The target is a metal-dependent transcriptional regulator from Clostridiaceae, and the sequence shown may be one domain of it: MHNIVDSSENYLEAIYRIKLNQQCVRSIDVANFLDLSKASVSRAMKKLKDSKLIDINNDAFIELTEEGKKIATSIYEKHMFLRQFFIKIGVDEAVADKDACKVEHVISEESFEKMKKYFNP
The binder is a nanobody, a single antibody domain of 112 residues, and this is its starting sequence: EVQLVESGGGLVQAGGSLRLSCVASGITISNNIMAWYRQPPGNERDWVATIDPDGTRYADSVKGRFTVSRDNAKNTLYLQMNSLEPEDTATYYCWDLQSLIWGQGTLVTVSS

In silico complex, binder last:
């Protein structure tokens, strides 16, 4: 299923999330995590490296740079907040996760911060 | 039931330091994303600092002066505030991503 998850933000978030559960991340781990082809992921990793958002060491392990981590953690925070927000207002968990994945890339920082302030359950 | 209770606020002269505490109950703060926000008098609540399992982030206005940390054994989030300026005067709030709850706030007043 190769669709709306190909953005650079999705790749950076995936690397961060995989790192939470394992010490080393390779392109195959990202491909499995996102359910994407190895060829697509390989091209994306090269692009992210060229943009200085990741480093790839001699063992082919992927590491987030300081800038890559800033982007990844920002998207991860939005994902987790939106998912919990949807769940708390009664959305089914699977639907909440799917919707959070879509909204996290398009919501403005202003809207996101106001949702946090206004939502006091 | 989840609660976040901030403390440690007070009156301090410019250049001084304070350490704020946020004691959490009903949740475990380890591996959680937590943040400090502040609301200056008559203004909106602004982000100050975030701690996640992998690190910390800070607003530009406090970078180098404030440090967020946590003590998992005490289930407590801290904000160490150094080199305080009158612009840091605000009510400081603790926030938790797991529960989406805000604390009650603790007032910090920095006088010249």
């Amino acid at each position: 299923m190769h669709n709306i998850v190909d953005s650079s933000e999705n790749y950076l978030e995936a690397i961060y999330r995989i790192k939470l559960n394992q010490q080393c991340v390779r392109s195959i781990d990202v491909a499995n995590f996102l359910d994407l082809s190895k060829a697509s992921v390989s091209r994306a990793m090269k692009k992210l490296k060229d943009s200085k958002l990741i480093d790839i060491n001699n063992d082919a392990f992927i590491e987030l740079t300081e800038e890559g981590k800033k982007i990844a953690t920002s998207i991860y925070e939005k994902h987790m907040f939106l998912r919990q927000f949807f769940i708390k207002i009664g959305v089914d968990e699977a639907v909440a996760d799917k919707d959070a994945c879509k909204v996290e890339h398009v919501i403005s920082e202003e809207s996101f911060e106001k949702m946090k302030k206004y939502f006091n359950p | 039931e989840v609660q976040l209770v901030e403390s440690g606020g007070g009156l301090v002269q410019a250049g001084g330091s304070l350490r704020l505490s946020c004691v959490a109950s009903g949740i475990t703060i380890s591996n959680n994303i937590m943040a400090w926000y502040r609301q200056p008098p008559g203004n909106e609540r602004d982000w100050v600092a975030t701690i996640d399992p992998d690190g910390t982030r800070y607003a530009d206005s406090v970078k180098g002066r404030f440090t967020v940390s946590r003590d998992n054994a005490k289930n407590t989030l801290y904000l160490q505030m150094n080199s305080l300026e009158p612009e840091d005067t605000a009510t400081y709030y603790c926030w938790d991503l797991q529960s989406l709850i805000w604390g009650q706030g603790t007032l910090v007043t920095v006088s010249s």

Both chains are numbered sequentially as shown, so the binder's numbers may not match standard antibody schemes. The structures and binding effects described here are all computed, not measured, and any of them could be wrong.

The site on the target is mostly helical. Its centre is greasy and aromatic, with Y76, M80, F81 and F119, and charged residues surround it: K69, E77, K88, E113, K114, K116 and K117. In the starting model, the binder's CDR3 covers the centre. W95 lies against F81 and K116, L97 against M80 and F81, and L100 against F81, Q84, K88, F119 and P121, while the backbone of Q98 hydrogen-bonds to Q84. CDR1 offers I33, which sits on Y76. In CDR2, D52 hydrogen-bonds to Y16, P53 touches L20, D54 forms a salt bridge with K69, and R57 pairs with E77 and hydrogen-bonds to T73. The framework also takes part: Y37 hydrogen-bonds to E113 and K116, E44 forms salt bridges with K114 and K117, the backbone of R45 hydrogen-bonds to K117, and the side chain of W102 hydrogen-bonds to the backbone of K116.

Each design below changes the parent, meaning the best design so far. An edit is kept only if it improves on that parent.

The first design carries I33V, in CDR1. Predicted binding is essentially unchanged, so the parent stays as it is. In the parent, I33 packs against target Y76; the shorter V33 only grazes it. The small loss of greasy contact seems to cost little, which suggests that this spot does not depend on the full isoleucine side chain.

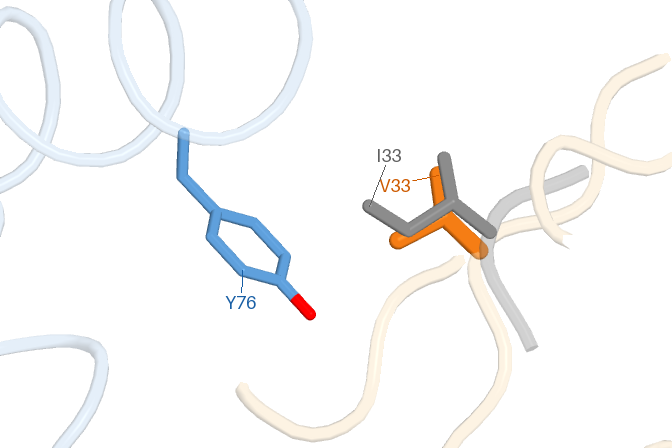
I33V in close-up, with the old side chain in gray, the new one in orange and target residue Y76 in blue. These views use one predicted model apiece and draw its polar contacts as dashes; the text counts only contacts that most of the models share.

Next comes I101P, near the end of CDR3. The edit is predicted to diminish binding, and it is dropped. I101 has only a light contact with target P121, so little direct contact is at stake. With P101 the model no longer places the binder reliably on the target. Proline restricts the backbone, and that may disturb the loop that carries the neighbouring contacts.

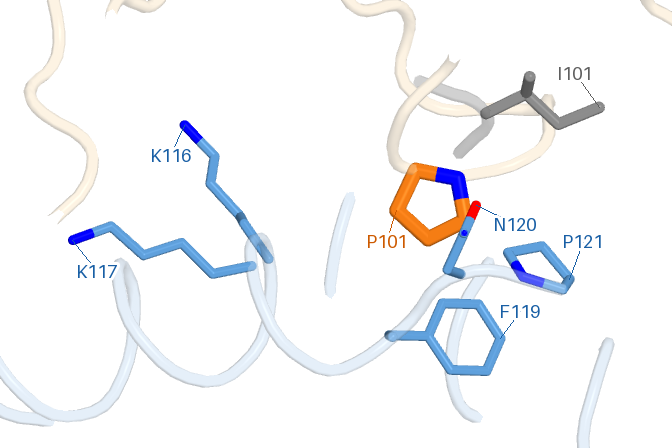
I101P laid onto the earlier design's pose, with target residues K116, K117, F119, N120 and P121.

The next design tests L97Q, in the middle of CDR3. It is computed to be unfavorable, and the parent keeps its leucine. L97 rests on target M80 and F81, both hydrophobic. Q97 comes without a dependable pose, so no replacement contact can be read from the model. One inference is that the polar side chain gives up greasy packing without a sure hydrogen bond in return.

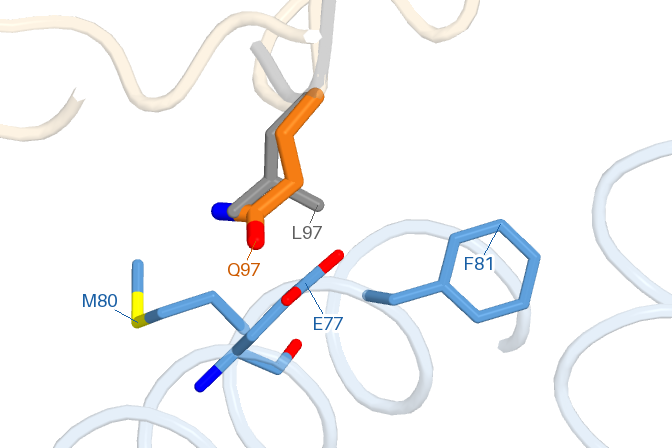
L97Q laid onto the earlier design's pose, with target residues E77, M80 and F81.

L100I, also in CDR3, exchanges one greasy side chain for another of the same size but different branching. The modelled interface improves, and I100 enters the parent. L100 touches target F81, Q84, K88, F119 and P121; I100 keeps the first four, gives up P121 and gains F85. Elsewhere, binder W102 adds a hydrogen bond to the backbone of F119, while D52 loses its bond to Y16. The isoleucine shape probably suits this greasy pocket a little better.

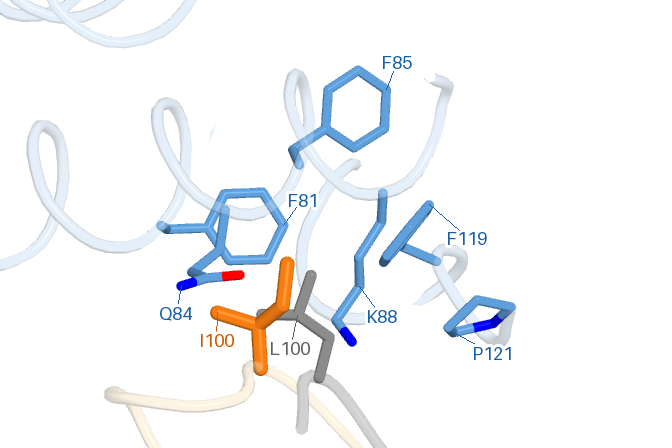
L100I in close-up, with target residues F81, Q84, F85, K88, F119 and P121.

With I100 in place, the next edit is S99G, one residue earlier. Binding is predicted to diminish greatly, and S99 stays. This serine makes only slight contact with target K88, so the lost contact cannot account for so large a drop. The model of G99 has no reliable placement. Glycine is more flexible than serine, and a looser loop is one possible cause.

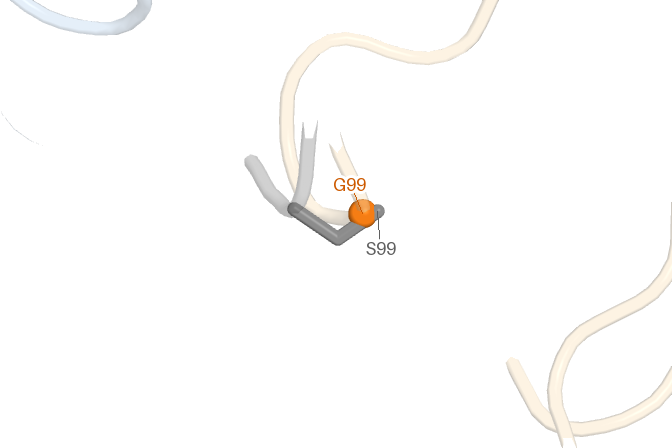
S99G in close-up; no target residue is close enough to be drawn.

Q98E puts a negative charge on the neighbouring residue. It is computed to be unfavorable, so the parent is unchanged. Q98 has only a faint contact with target Q84, and the model gives E98 no trustworthy position. The edit adds charge while barely altering size, so the charge is the likelier problem, though the contacts do not show what it disturbs.

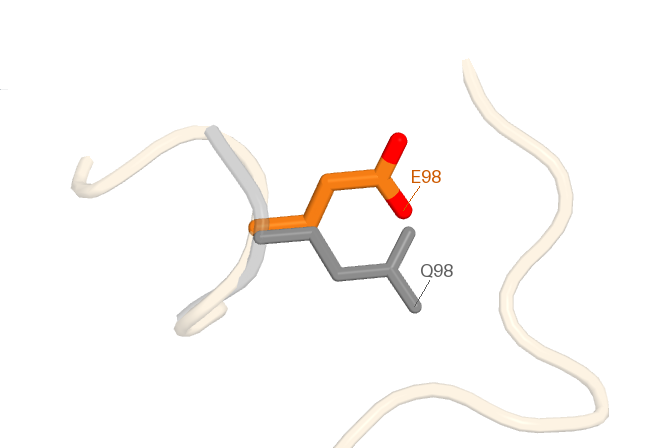
Q98E in close-up; no target residue is close enough to be drawn.

The next design returns to position 100 with I100S. The modelled interface deteriorates badly, and the isoleucine stays. I100 lies among target F81, Q84, F85, K88 and F119, and with S100 the pose can no longer be trusted. Serine is small and polar, so it probably cannot fill the greasy space that isoleucine occupies.

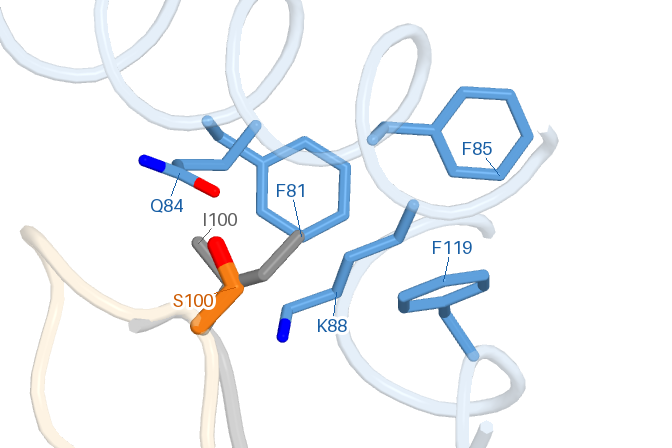
I100S laid onto the earlier design's pose, with target residues F81, Q84, F85, K88 and F119.

I100M keeps the position hydrophobic but makes the side chain longer. It is predicted to diminish binding, and it is not kept. M100 holds every target contact of I100 and adds P121. I33 also gains contact with E77 and M80, and Y37 gains a hydrogen bond to E113. Against that, L97 loses its contacts with Y76 and E77, and W102 loses its bond to the backbone of F119. The contact list alone does not settle the matter; methionine's greater flexibility may carry a cost.

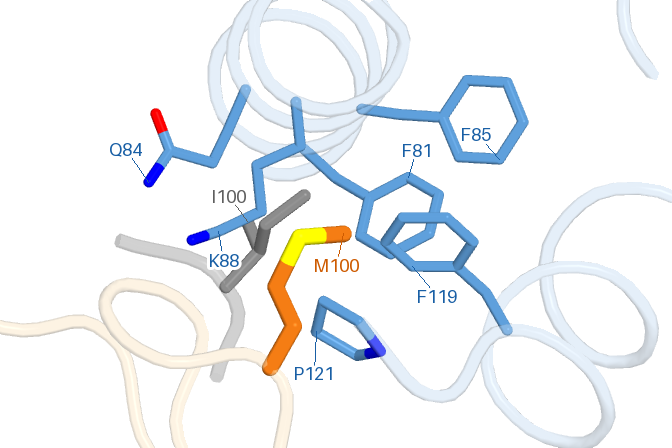
I100M in close-up, with target residues F81, Q84, F85, K88, F119 and P121.

I100R places a long, positively charged side chain at the same position. It is computed to be strongly unfavorable, and I100 remains. The surroundings on the target are largely greasy, and K88 is there too. R100 has no believable pose, and the likely reason is that a positive charge is poorly matched to hydrophobic neighbours and a nearby lysine.

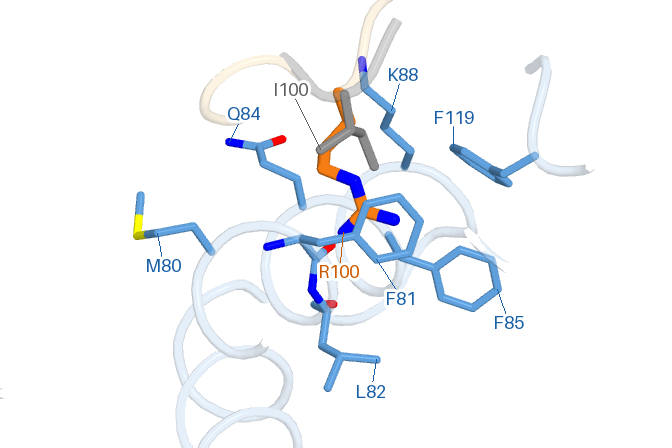
I100R laid onto the earlier design's pose, with target residues M80, F81, L82, Q84, F85, K88 and F119.

I101V trims a single carbon from the residue next door. The predicted loss of binding is large, and I101 stays. In this parent I101 only brushes target K88, and V101 leaves the model without a secure placement. Such a mild edit with so little contact at stake gives no clear explanation, and the contacts do not supply one.

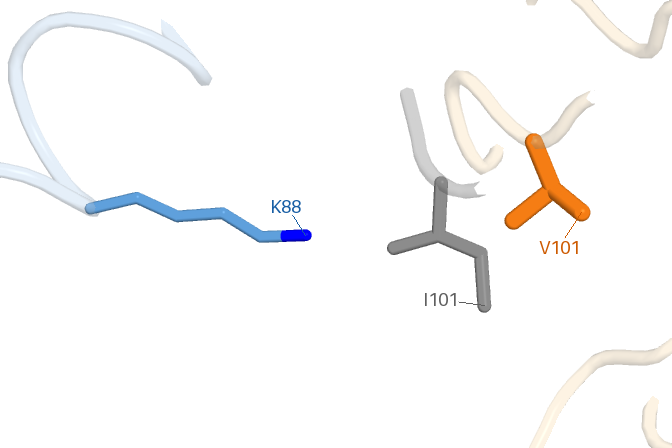
I101V in close-up, with target residue K88.

The next design moves to CDR2 with D52F, replacing a small acid with a large aromatic. It is predicted to boost binding by a wide margin, and F52 joins I100 in the parent. D52 has only a marginal contact with target Y16, whereas F52 packs against T73 and E77. Around it, I33 reaches E77, Y37 hydrogen-bonds to E113 and D54 hydrogen-bonds to Y16. L97 gives up Y76 and E77, and W102 again loses its bond to the backbone of F119. The broad aromatic side chain probably helps by covering surface that the aspartate leaves open.

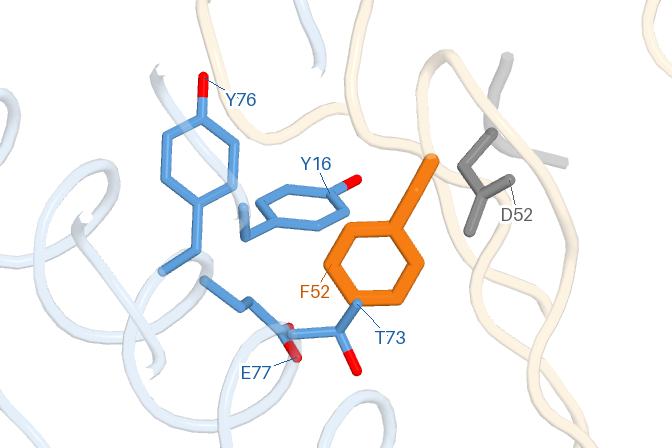
D52F in close-up, with target residues Y16, T73, Y76 and E77.

R57G, also in CDR2, removes a whole side chain. The computed effect is close to neutral, so the parent is kept. In this parent, R57 lies along target K69, which carries the same charge, and G57 has no steady contact with the target. P53 now reaches Y76 and I100 reaches P121, while W102 leaves N120. D54 still bonds to Y16, but through its backbone instead of its side chain. The repulsion between like charges may have cancelled most of what R57 gained by packing.

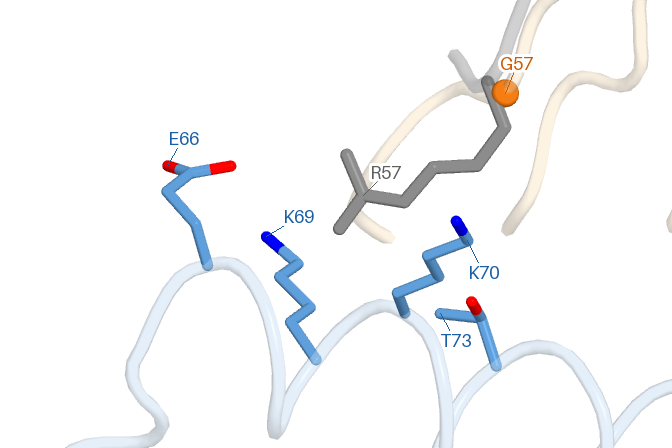
R57G in close-up, with target residues E66, K69, K70 and T73.

P53V exchanges one compact hydrophobic residue of CDR2 for another. The modelled interface deteriorates, and P53 stays. Both P53 and V53 rest on target L20, and binder E44 even gains a salt bridge with K117. The listed contacts therefore do not explain the decline. Valine lacks proline's rigidity, which may matter to the shape of the loop.

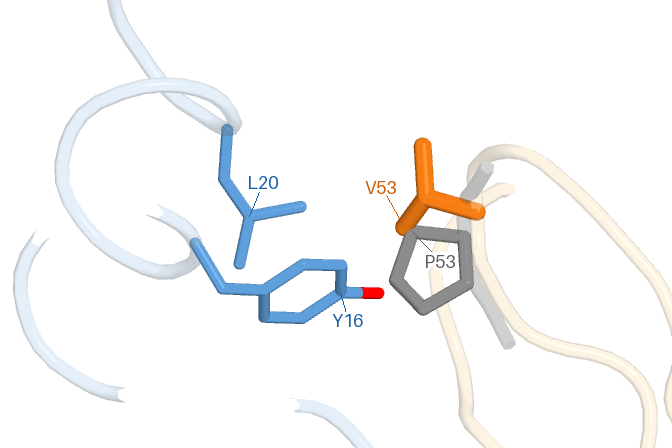
P53V in close-up, with target residues Y16 and L20.

T50A sits at the start of CDR2 and removes a hydroxyl group. It is computed to be highly unfavorable, and T50 is retained. The threonine has only a slight contact with target E77, and A50 yields no pose worth relying on. That contact looks too small to explain the drop, so the cause stays open.

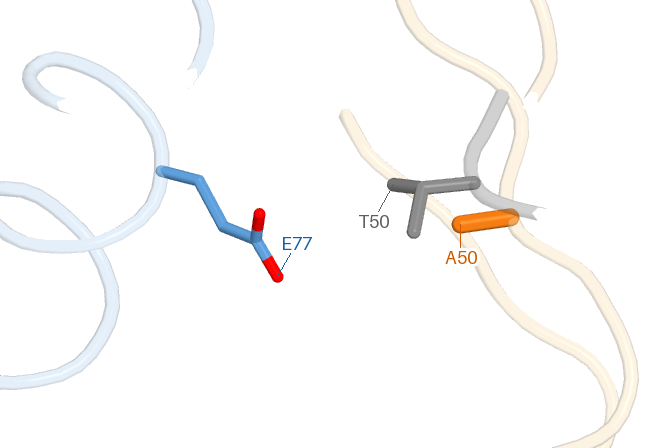
T50A in close-up, with target residue E77.

W95D replaces a large aromatic of CDR3 with a small acid. Predicted binding falls sharply, and W95 remains. The tryptophan lies against target F81 and K116. An aspartate might in principle attract the lysine, but D95 has no credible placement. It probably cannot make up for the broad aromatic surface that is lost.

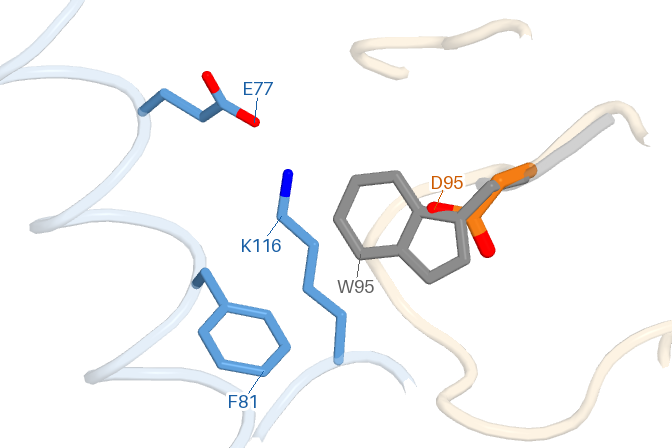
W95D laid onto the earlier design's pose, with target residues E77, F81 and K116.

L97N returns to the middle of CDR3, now in a parent that carries I100 and F52. The edit is computed to be favorable, and N97 is carried forward. L97 packs against target M80 and F81; N97 instead hydrogen-bonds through its side chain to the backbone of E77. Q98 now rests on M80 and W102 on F119, while F52 loses contact with E77 and the backbone of Q98 loses its bond to Q84. The new hydrogen bond, which leucine could not make, may repay the lost packing.

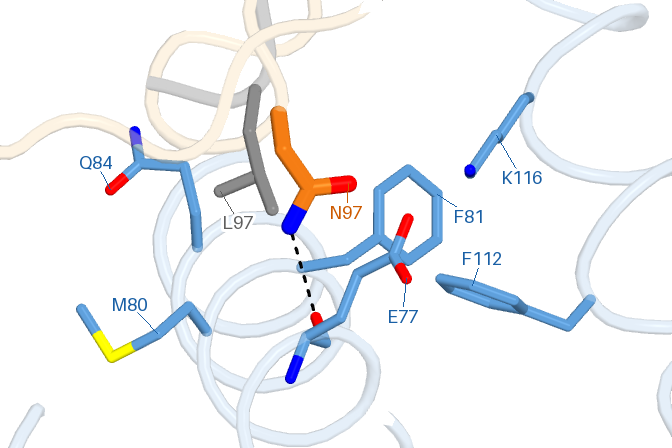
L97N in close-up, with target residues E77, M80, F81, Q84, F112 and K116.

That completes the series. The best design carries L100I, D52F and L97N, and it is predicted to bind far better than the start, with a confidently modelled interface: EVQLVESGGGLVQAGGSLRLSCVASGITISNNIMAWYRQPPGNERDWVATIFPDGTRYADSVKGRFTVSRDNAKNTLYLQMNSLEPEDTATYYCWDNQSIIWGQGTLVTVSS

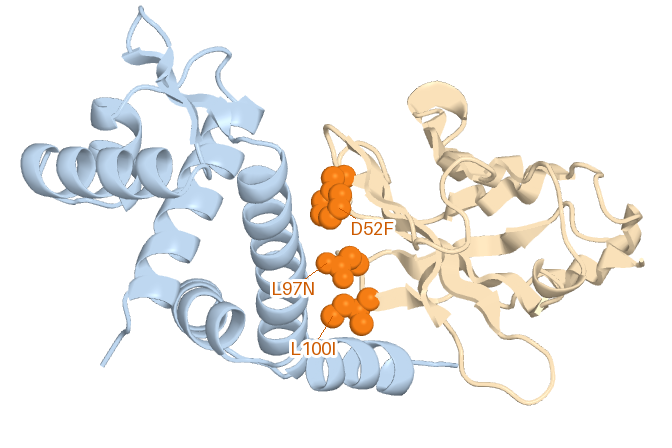
The whole final complex, with the target in pale blue, the binder in pale orange and the side chains that differ from the start as orange spheres.

What does this target want from a binder? Above all, the predictions favor a well-shaped greasy residue at position 100, set among F81, Q84, F85, K88 and F119. Isoleucine does best there, leucine and methionine do less well, and serine and arginine do very badly. At 95 they favor keeping the tryptophan against F81 and K116, and avoiding a small acid.

At position 52 they favor a large aromatic that covers T73, and the gain over aspartate is the largest single improvement seen. Position 97 is less simple. Asparagine, bonded to the backbone of E77, is favored over leucine, yet glutamine is not. The two were tried in different parents, so the contrast may reflect the surroundings as much as the side chain.

Other positions matter without much contact of their own. Every edit tried at 50, 98, 99 and 101 is predicted to hurt, so the predictions favor leaving T50, Q98, S99 and I101 alone, even where the reason is unclear. P53 is also better kept. Positions 33 and 57 look more forgiving: valine at 33 and glycine at 57 change little.

Around the rim, the final model matches charged and polar groups. D54 pairs with K69 and hydrogen-bonds to Y16, E44 pairs with K114, Y37 hydrogen-bonds to E113 and K116, and W102 hydrogen-bonds to the backbone of K116. None of these four was varied, so their value is inferred from the model alone. Overall, the predictions favor greasy and aromatic side chains over the centre, matched polar partners around it, and a CDR3 loop that is disturbed as little as possible.